Designing a nanobody against peptide-methionine (R)-S-oxide reductase

This site on peptide-methionine (R)-S-oxide reductase poses a mixed chemical problem. Aromatic rings lie among charged and polar groups, many of them on loops, so a binder has to cover oily surface without leaving the polar groups buried and unpaired.

Target sequence: MTNTDDNTEKLSKEAHYVTQEQGTEPAFSGEYLDHKADGTYTCVVCGTELFDSDTKFESGTGWPSFSKARTDNIELQADKLRGMERTEVVCAHCDAHLGHVFDDGPTDDDNTDVPPTGKRYCINSAALEFKESTDEEQS

Starting nanobody sequence: QLQLVESGGGLVQAGGSLRLSCTASGSADSMGWFRQGPGKEREFVAYIDLISGRTYYADSVKGRFTISRDNAKNTLYLQMNSLKSEDTAVYYCAAHEAGRIGYPPVWGKGTRVTVSS

Predicted structure:
């Protein structure tokens, strides 16, 4: 059994900075910003499934944006700054920092192809890996 | 409203050098350089997180380009050495105002760099 500490030792510098030091990757720099394949985005540290591709939308922010997370697989934590409320998103399994969630996401009024939750999960590509949609029959 | 003015673009021969400047009208939490080549999508070039001081470079420019900041002048620089024809692009300055990380950045109008063979 490989523990989580072994997985963090194999992380790229960027993934380690983001997930372990709560860093933020540069806008428009991330591997998954324009990624459109069907599948599941997983935690780079532990492999937990976090976001489905059919919840991903274009936000114009320069970071991967999802309207909905796999709720049991993330935790939300208050992030207190000078008079500002931000909600940190972490992996529920390994506490890796993923990004933040905002209340400016797609709603019913936006005619969107993603779930209209009103939420925008703004997530660092460096915190993610991607598992393309395949099922066990394709192996 | 944060404003960004780029300068320093031009025509240069392959192997040459050029320095781009971007002057910001106010404080920012981050600043960076992006570029869009002919028929290509806009891509990340270099970035500085002004809170942490960390710098970032695209793999295609590492060792050739250097990002730096003159805090007194609110000016971001991109020193471009060993230029190649594939570096030909419009170069854009972008910045996030204080407290705006996670939102769309402010963009400059761009400055054109042409690298001839």
């Amino acid at each position: 059994m490989t523990n989580t500490d072994d997985n963090t030792e194999k992380l790229s510098k960027e993934a380690h900075y983001v997930t372990q030091e709560q860093g933020t990757e540069p806008a428009f720099s991330g591997e998954y910003l324009d990624h459109k394949a069907d599948g599941t985005y997983t935690c780079v540290v532990c492999g937990t499934e976090l976001f489905d591709s059919d919840t991903k939308f274009e936000s114009g922010t320069g970071w991967p944006s999802f309207s909905k997370a796999r709720t049991d697989n993330i935790e939300l934590q208050a992030d207190k700054l000078r008079g500002m409320e931000r909600t940190e998103v972490v992996c529920a399994h390994c506490d890796a920092h993923l990004g933040h969630v905002f209340d400016d996401g797609p709603t019913d009024d936006d005619n969107t192809d993603v779930p209209p939750t009103g939420k925008r999960y703004c997530i660092n590509s460096a915190a993610l890996e991607f598992k393309e949609s395949t099922d066990e029959e394709q192996s | 409203q944060l404003q960004l003015v780029e300068s320093g673009g031009g025509l240069v021969q392959a192997g040459g050098s050029l320095r781009l400047s971007c002057t910001a009208s106010g404080s920012a939490d981050s600043m960076g350089w992006f570029r869009q080549g002919p028929g290509k999508e806009r891509e990340f070039v270099a970035y500085i997180d002004l809170i942490s001081g960390r710098t970032y470079y695209a793999d295609s420019v590492k060792g050739r380009f250097t990002i730096s900041r003159d805090n007194a002048k609110n000016t971001l620089y991109l020193q471009m050495n060993s230029l190649k024809s594939e570096d030909t692009a419009v170069y854009y300055c972008a910045a996030h105002e204080a407290g705006r990380i996670g939102y769309p950045p402010v963009w400059g109008k761009g400055t054109r760099v042409t690298v001839s063979s």

All structures and binding outcomes here come from computation, not measurement. Residues are numbered sequentially along each chain, without an antibody numbering scheme. Each variant is made from the best binder so far, called the reference, and compared with it.

1. Binder Pro105, in the CDR3 loop, rests against target Phe28. Is P105I bad news for binding?

Result: Yes, it is predicted to be bad news. Isoleucine still meets Phe28, while binder Phe44 loses contact with target Ser29. Proline may help by restricting the shape of the loop, which isoleucine does less well.

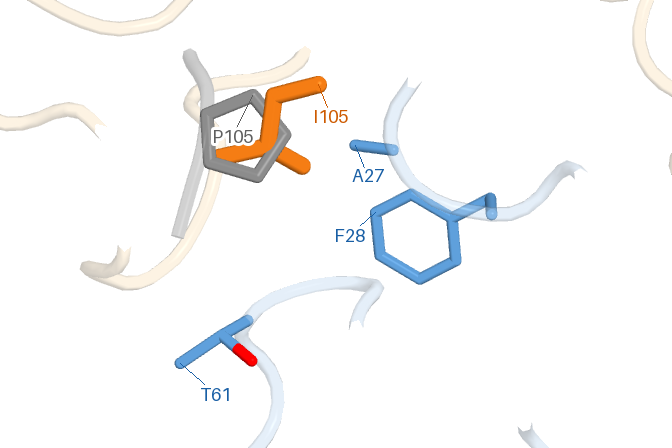
P105I beside target Ala27, Phe28 and Thr61, with the old side chain in gray, the new one in orange and target residues in blue. The close-ups each come from a single predicted structure, whose polar contacts are dashed; some don't hold up in repeat predictions, and the text doesn't count them.

2. Imagine a variant that differs from the reference only by S52Y, at a CDR2 serine that just grazes target Tyr17. How would its affinity compare?

Result: Predicted affinity is lower. The larger ring also only brushes Tyr17, and binder Glu41 is no longer near the like charge of target Asp34. These contacts do not explain the loss.

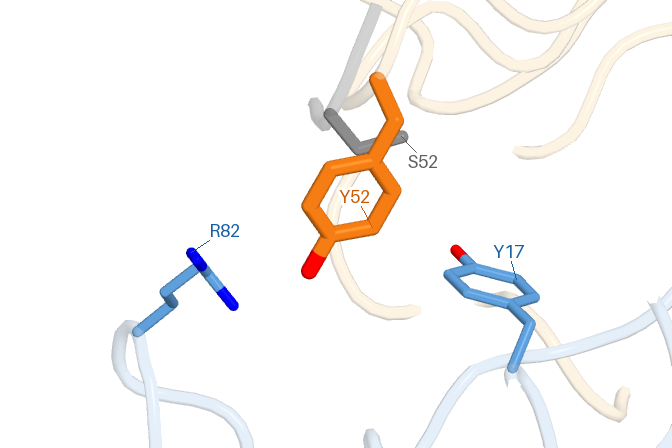
S52Y with target Tyr17 and Arg82.

3. Binder Gly102, in CDR3, makes a backbone hydrogen bond to target Arg120. Were the binder to carry G102E, how would it fare?

Result: It is predicted to fare better, and becomes the reference. Glu102 keeps the backbone bond, forms a salt bridge with target Arg86, hydrogen-bonds to target His100, and lies against target Trp63, His100, Phe102 and Cys122. The substitution probably fills a space that glycine leaves empty and gives the carboxylate suitable partners, although contacts also shift around binder Phe44, Tyr47 and Tyr56.

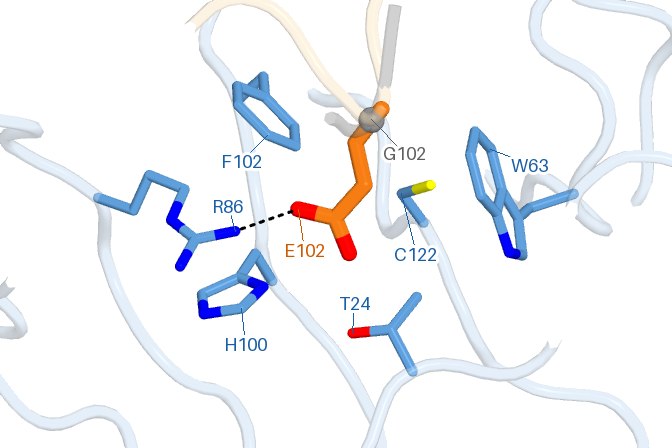
G102E among target Trp63, Arg86, His100, Phe102 and Cys122.

4. In the new reference, binder Pro105 leans on target Thr61. Is P105E bad news for binding?

Result: Yes, the prediction is far worse. Glu105 only skims target Ala27 and Phe28, and binder Phe44 and Tyr47 both lose their hold on that phenylalanine. Giving up proline's rigidity while placing an unpaired charge beside an oily patch may account for the large drop.

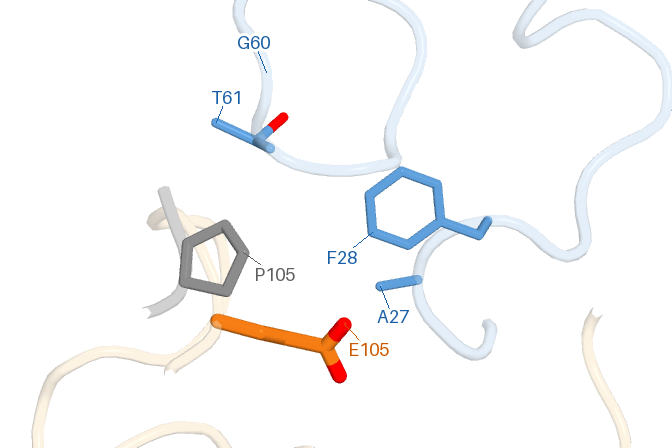
P105E near target Ala27, Phe28, Gly60 and Thr61.

5. Binder Glu102 pairs with target Arg86 and His100. Imagine changing only this residue, through E102Q. How would affinity compare?

Result: Computed affinity is lower than that of the reference. Glutamine hydrogen-bonds to both partners and to the backbone of target Cys122, but it cannot form the salt bridge. Since the two side chains are almost the same size, the negative charge itself appears to matter.

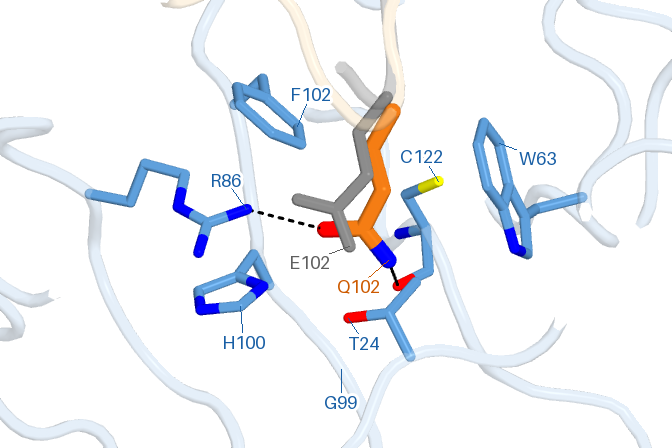
E102Q among target Thr24, Trp63, Arg86, His100 and Cys122.

6. Around CDR2, binder Asp49 lightly touches target Thr24, and binder Tyr56 sits against target Ser29. Were the binder to carry D49K and Y56F together, how would it fare?

Result: It is expected to fare far worse. Lys49 finds no lasting partner, and Phe56 lies on target Pro26. Either the charge reversal or the missing hydroxyl could be responsible, and this variant cannot separate them.

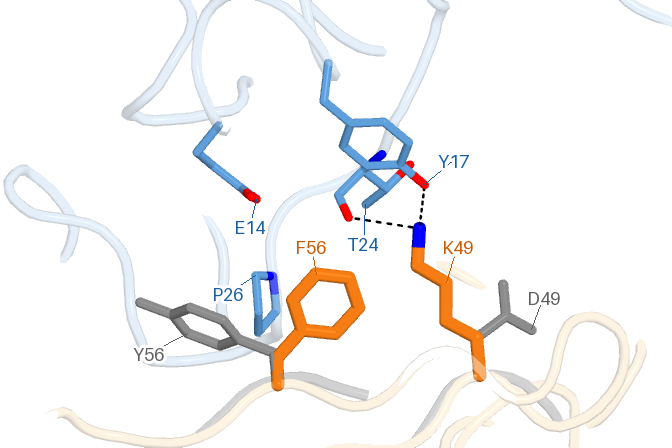
D49K and Y56F, with the old binder overlaid on the new pose, near target Glu14, Tyr17, Thr24 and Pro26.

7. Besides its salt bridge, binder Glu102 touches the rings of target Trp63, His100 and Phe102. Would E102W be bad news for binding?

Result: Yes, predicted binding is much weaker. Tryptophan meets all three rings, reaches target Thr24 and keeps the backbone bond to target Arg120. However, the salt bridge and the hydrogen bond to His100 disappear, and extra packing apparently cannot replace them.

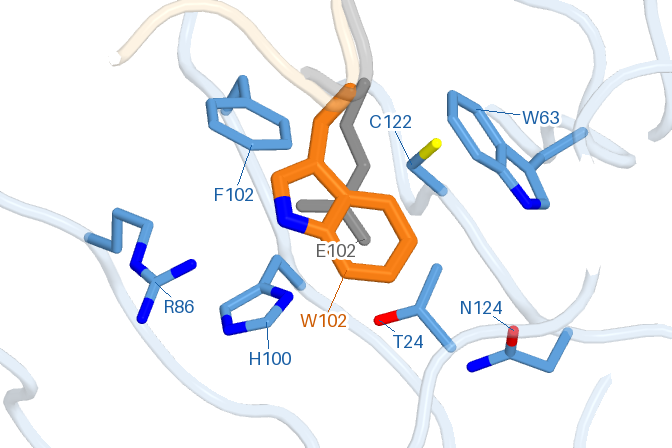
E102W among target Thr24, Trp63, Arg86, His100 and Phe102.

8. Imagine E102F combined with Y103E, replacing both the glutamate paired with target Arg86 and the neighboring tyrosine that rests on target Phe102. How would affinity compare?

Result: Modelled affinity is far lower. The new phenylalanine fits against the glutamate's former neighbors without its side-chain bonds, while binder Glu103 merely grazes target Thr61. Moving the acid one position along does not restore the salt bridge, though either substitution could drive the loss.

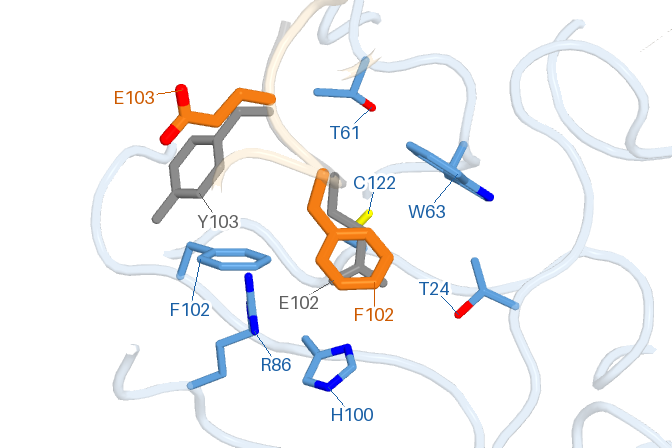
E102F and Y103E with target Thr61, Trp63, Arg86, His100 and Phe102.

9. Were the binder to carry only Y103L, exchanging the ring that lies on target Phe102 for a branched side chain, how would it fare?

Result: The prediction is far worse than for the reference. Leucine still touches target Phe102, so the contacts alone do not explain the drop. A broad aromatic ring may suit this spot in a way that a smaller hydrophobic group cannot.

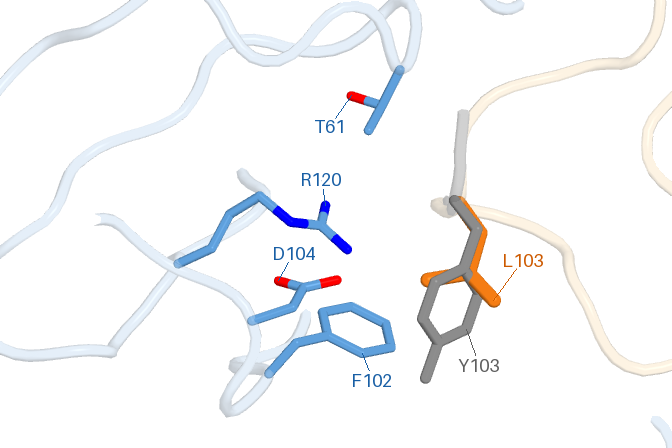
Y103L near target Thr61, Phe102, Asp104 and Arg120.

10. At the base of CDR3, binder His96 touches target Trp63 and hydrogen-bonds to the backbone of target Thr61. Is H96W bad news for binding?

Result: No, it is predicted to be good news, and Trp96 joins Glu102 in the reference. Tryptophan preserves both interactions and also reaches target Ala27 and Phe28, while binder Phe44 and Tyr47 trade Phe28 for target Pro26. The larger ring probably helps by covering more nonpolar surface while still offering an NH donor.

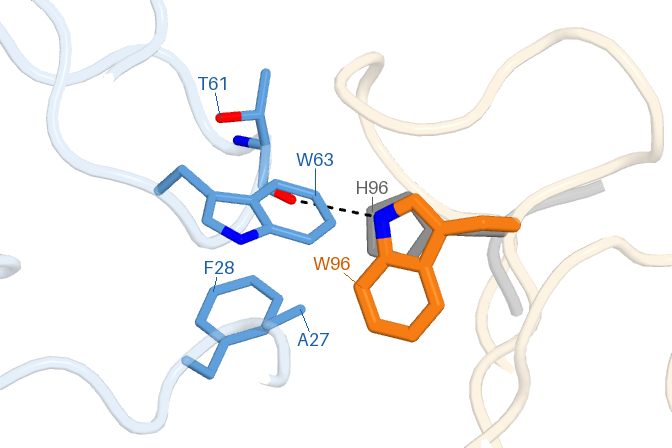
H96W with target Ala27, Phe28, Thr61 and Trp63.

11. Binder Ser30, in CDR1, has no stable target contact, and binder Pro104 lies over target Gly60 and Thr61. Imagine a variant with S30Y and P104Q. How would its affinity compare?

Result: Predicted affinity is lower. Tyr30 hydrogen-bonds to target Thr24 and touches target Trp63, while Gln104 keeps proline's contacts and bonds to the backbone of target Ser59. Binder Ile101 shifts from Trp63 to target Arg86. The added bonds do not explain a loss, and neither substitution can be singled out.

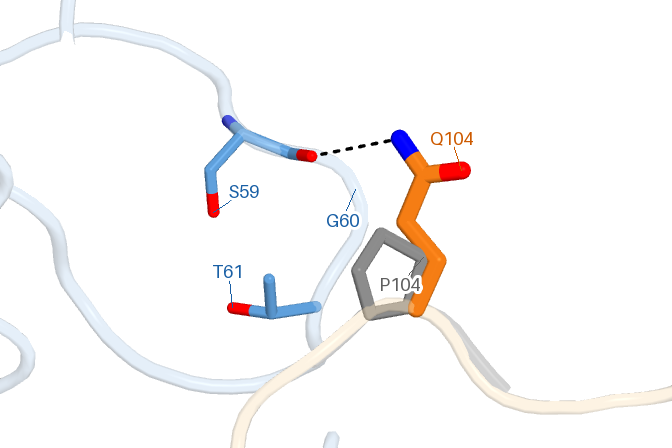
P104Q beside target Ser59, Gly60 and Thr61.

12. Binder Gly99, in CDR3, makes only glancing contact with target Met84. Were the binder to carry G99I, how would it fare?

Result: It is computed to fare far worse. Isoleucine settles against Met84, but binder Trp96 loses its hydrogen bond to target Thr61, and binder Pro105 and Tyr47 lose contact with target Thr61 and Ala27, respectively. The loop may need glycine's small size or backbone freedom to seat its other residues.

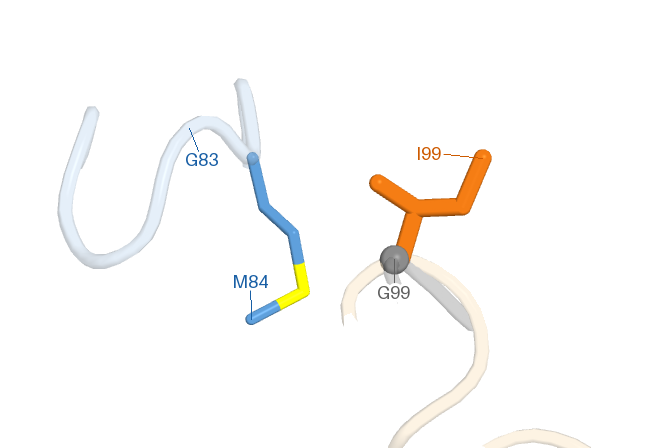
G99I beside target Gly83 and Met84.

13. Binder Ile101 touches target Trp63 and Met84, while binder Ser30 still lacks a regular partner. Is S30Y together with I101P bad news for binding?

Result: No, predicted binding improves, and both substitutions enter the reference. Tyr30 takes over the contact with Trp63 while Pro101 stays on Met84. Binder Tyr47 gains a hydrogen bond to the backbone of target Ala27, though binder Asp49 loses a salt bridge with target Arg82. Proline may stiffen the loop and leave room for the tyrosine, but neither substitution is tested alone.

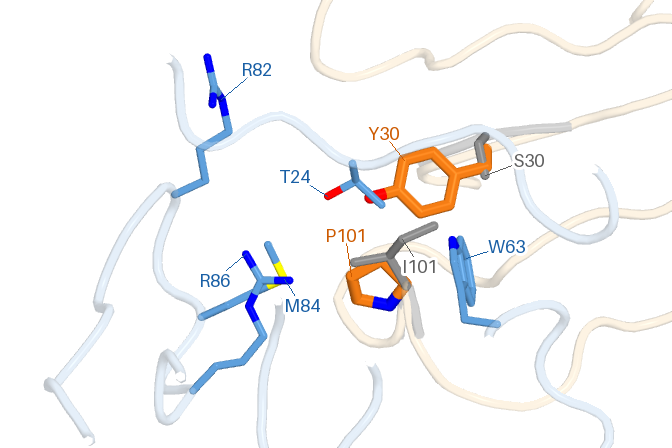
S30Y and I101P with target Thr24, Trp63, Arg82, Met84 and Arg86.

14. Binder Trp96 spans target Ala27, Phe28, Thr61 and Trp63, and binder Glu102 engages target Arg86 and His100. Imagine restoring the starting residues through W96H and E102G. How would affinity compare?

Result: Expected affinity is far lower. His96 lacks the Phe28 contact and the Thr61 bond, and Gly102 retains only its backbone bond to target Arg120. This agrees with the separate gains in variants 3 and 10, without showing how the loss is divided.

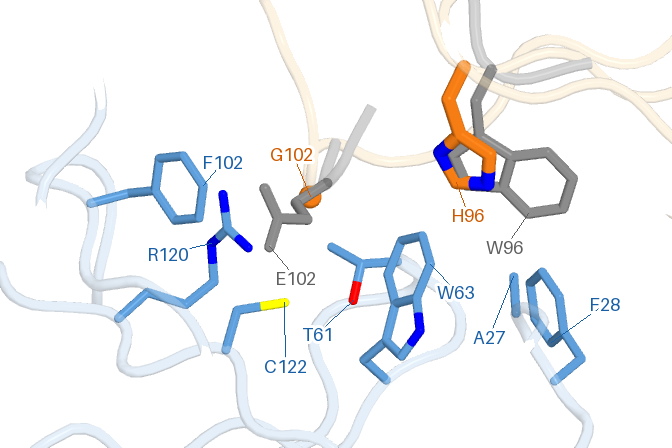
W96H and E102G with target Ala27, Phe28, Thr61, Trp63 and Arg120.

15. Were the binder to carry P104S, replacing the proline that covers target Gly60 and Thr61, how would it fare?

Result: It is predicted to be on par with the reference, which stays unchanged. Serine only brushes target Ser59, Gly60 and Thr61, suggesting that close packing here contributes little.

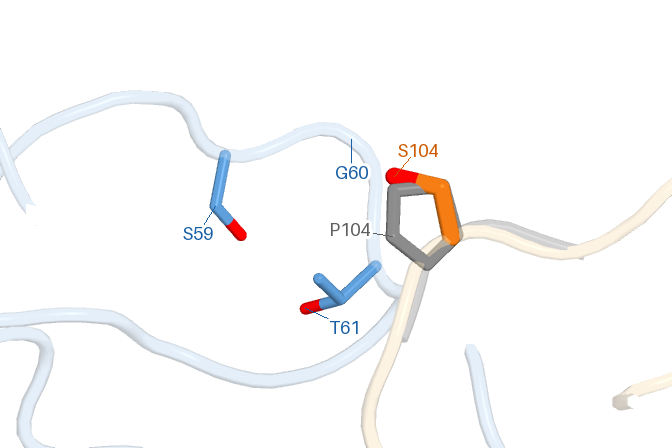
P104S beside target Ser59, Gly60 and Thr61.

The best design overall is variant 13, which carries S30Y, H96W, I101P and G102E. It is predicted to bind far better than the starting nanobody, and its interface is modelled with confidence.

Final sequence: QLQLVESGGGLVQAGGSLRLSCTASGSADYMGWFRQGPGKEREFVAYIDLISGRTYYADSVKGRFTISRDNAKNTLYLQMNSLKSEDTAVYYCAAWEAGRPEYPPVWGKGTRVTVSS

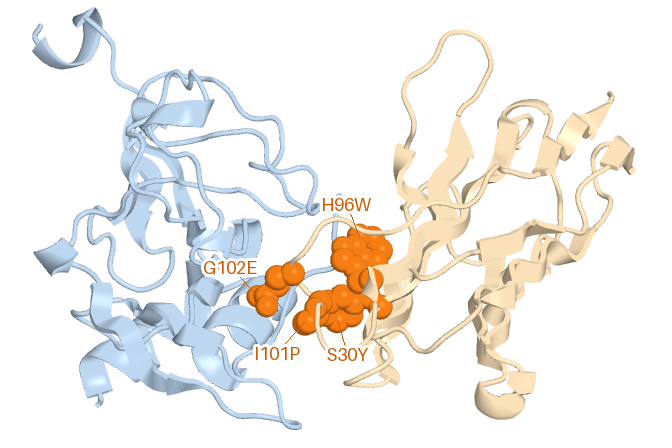
The whole final complex, with the target in pale blue, the binder in pale orange and side chains that differ from the start as orange spheres.

What does this target want from a binder? The predictions favor a glutamate at binder position 102, paired with target Arg86 and His100, and a tryptophan at 96 that combines nonpolar contact with a hydrogen bond to the target backbone. They also favor the aromatic Tyr103 against target Phe102, and Tyr30 with Pro101 as a pair covering target Trp63 and Met84. Binder Phe34, Phe44, Tyr47, Tyr56 and Trp107 line the target loop from Pro26 to Ser29, though none is tested individually.

The predictions also favor keeping binder Gly99 and Pro105, probably for loop shape, whereas position 104 tolerates serine. They argue against neutral or bulky replacements at 102, leucine at 103, tyrosine at 52, and the pairs D49K with Y56F and S30Y with P104Q. Added bulk seems to pay off mainly where it preserves the key polar bonds that CDR3 makes to the target.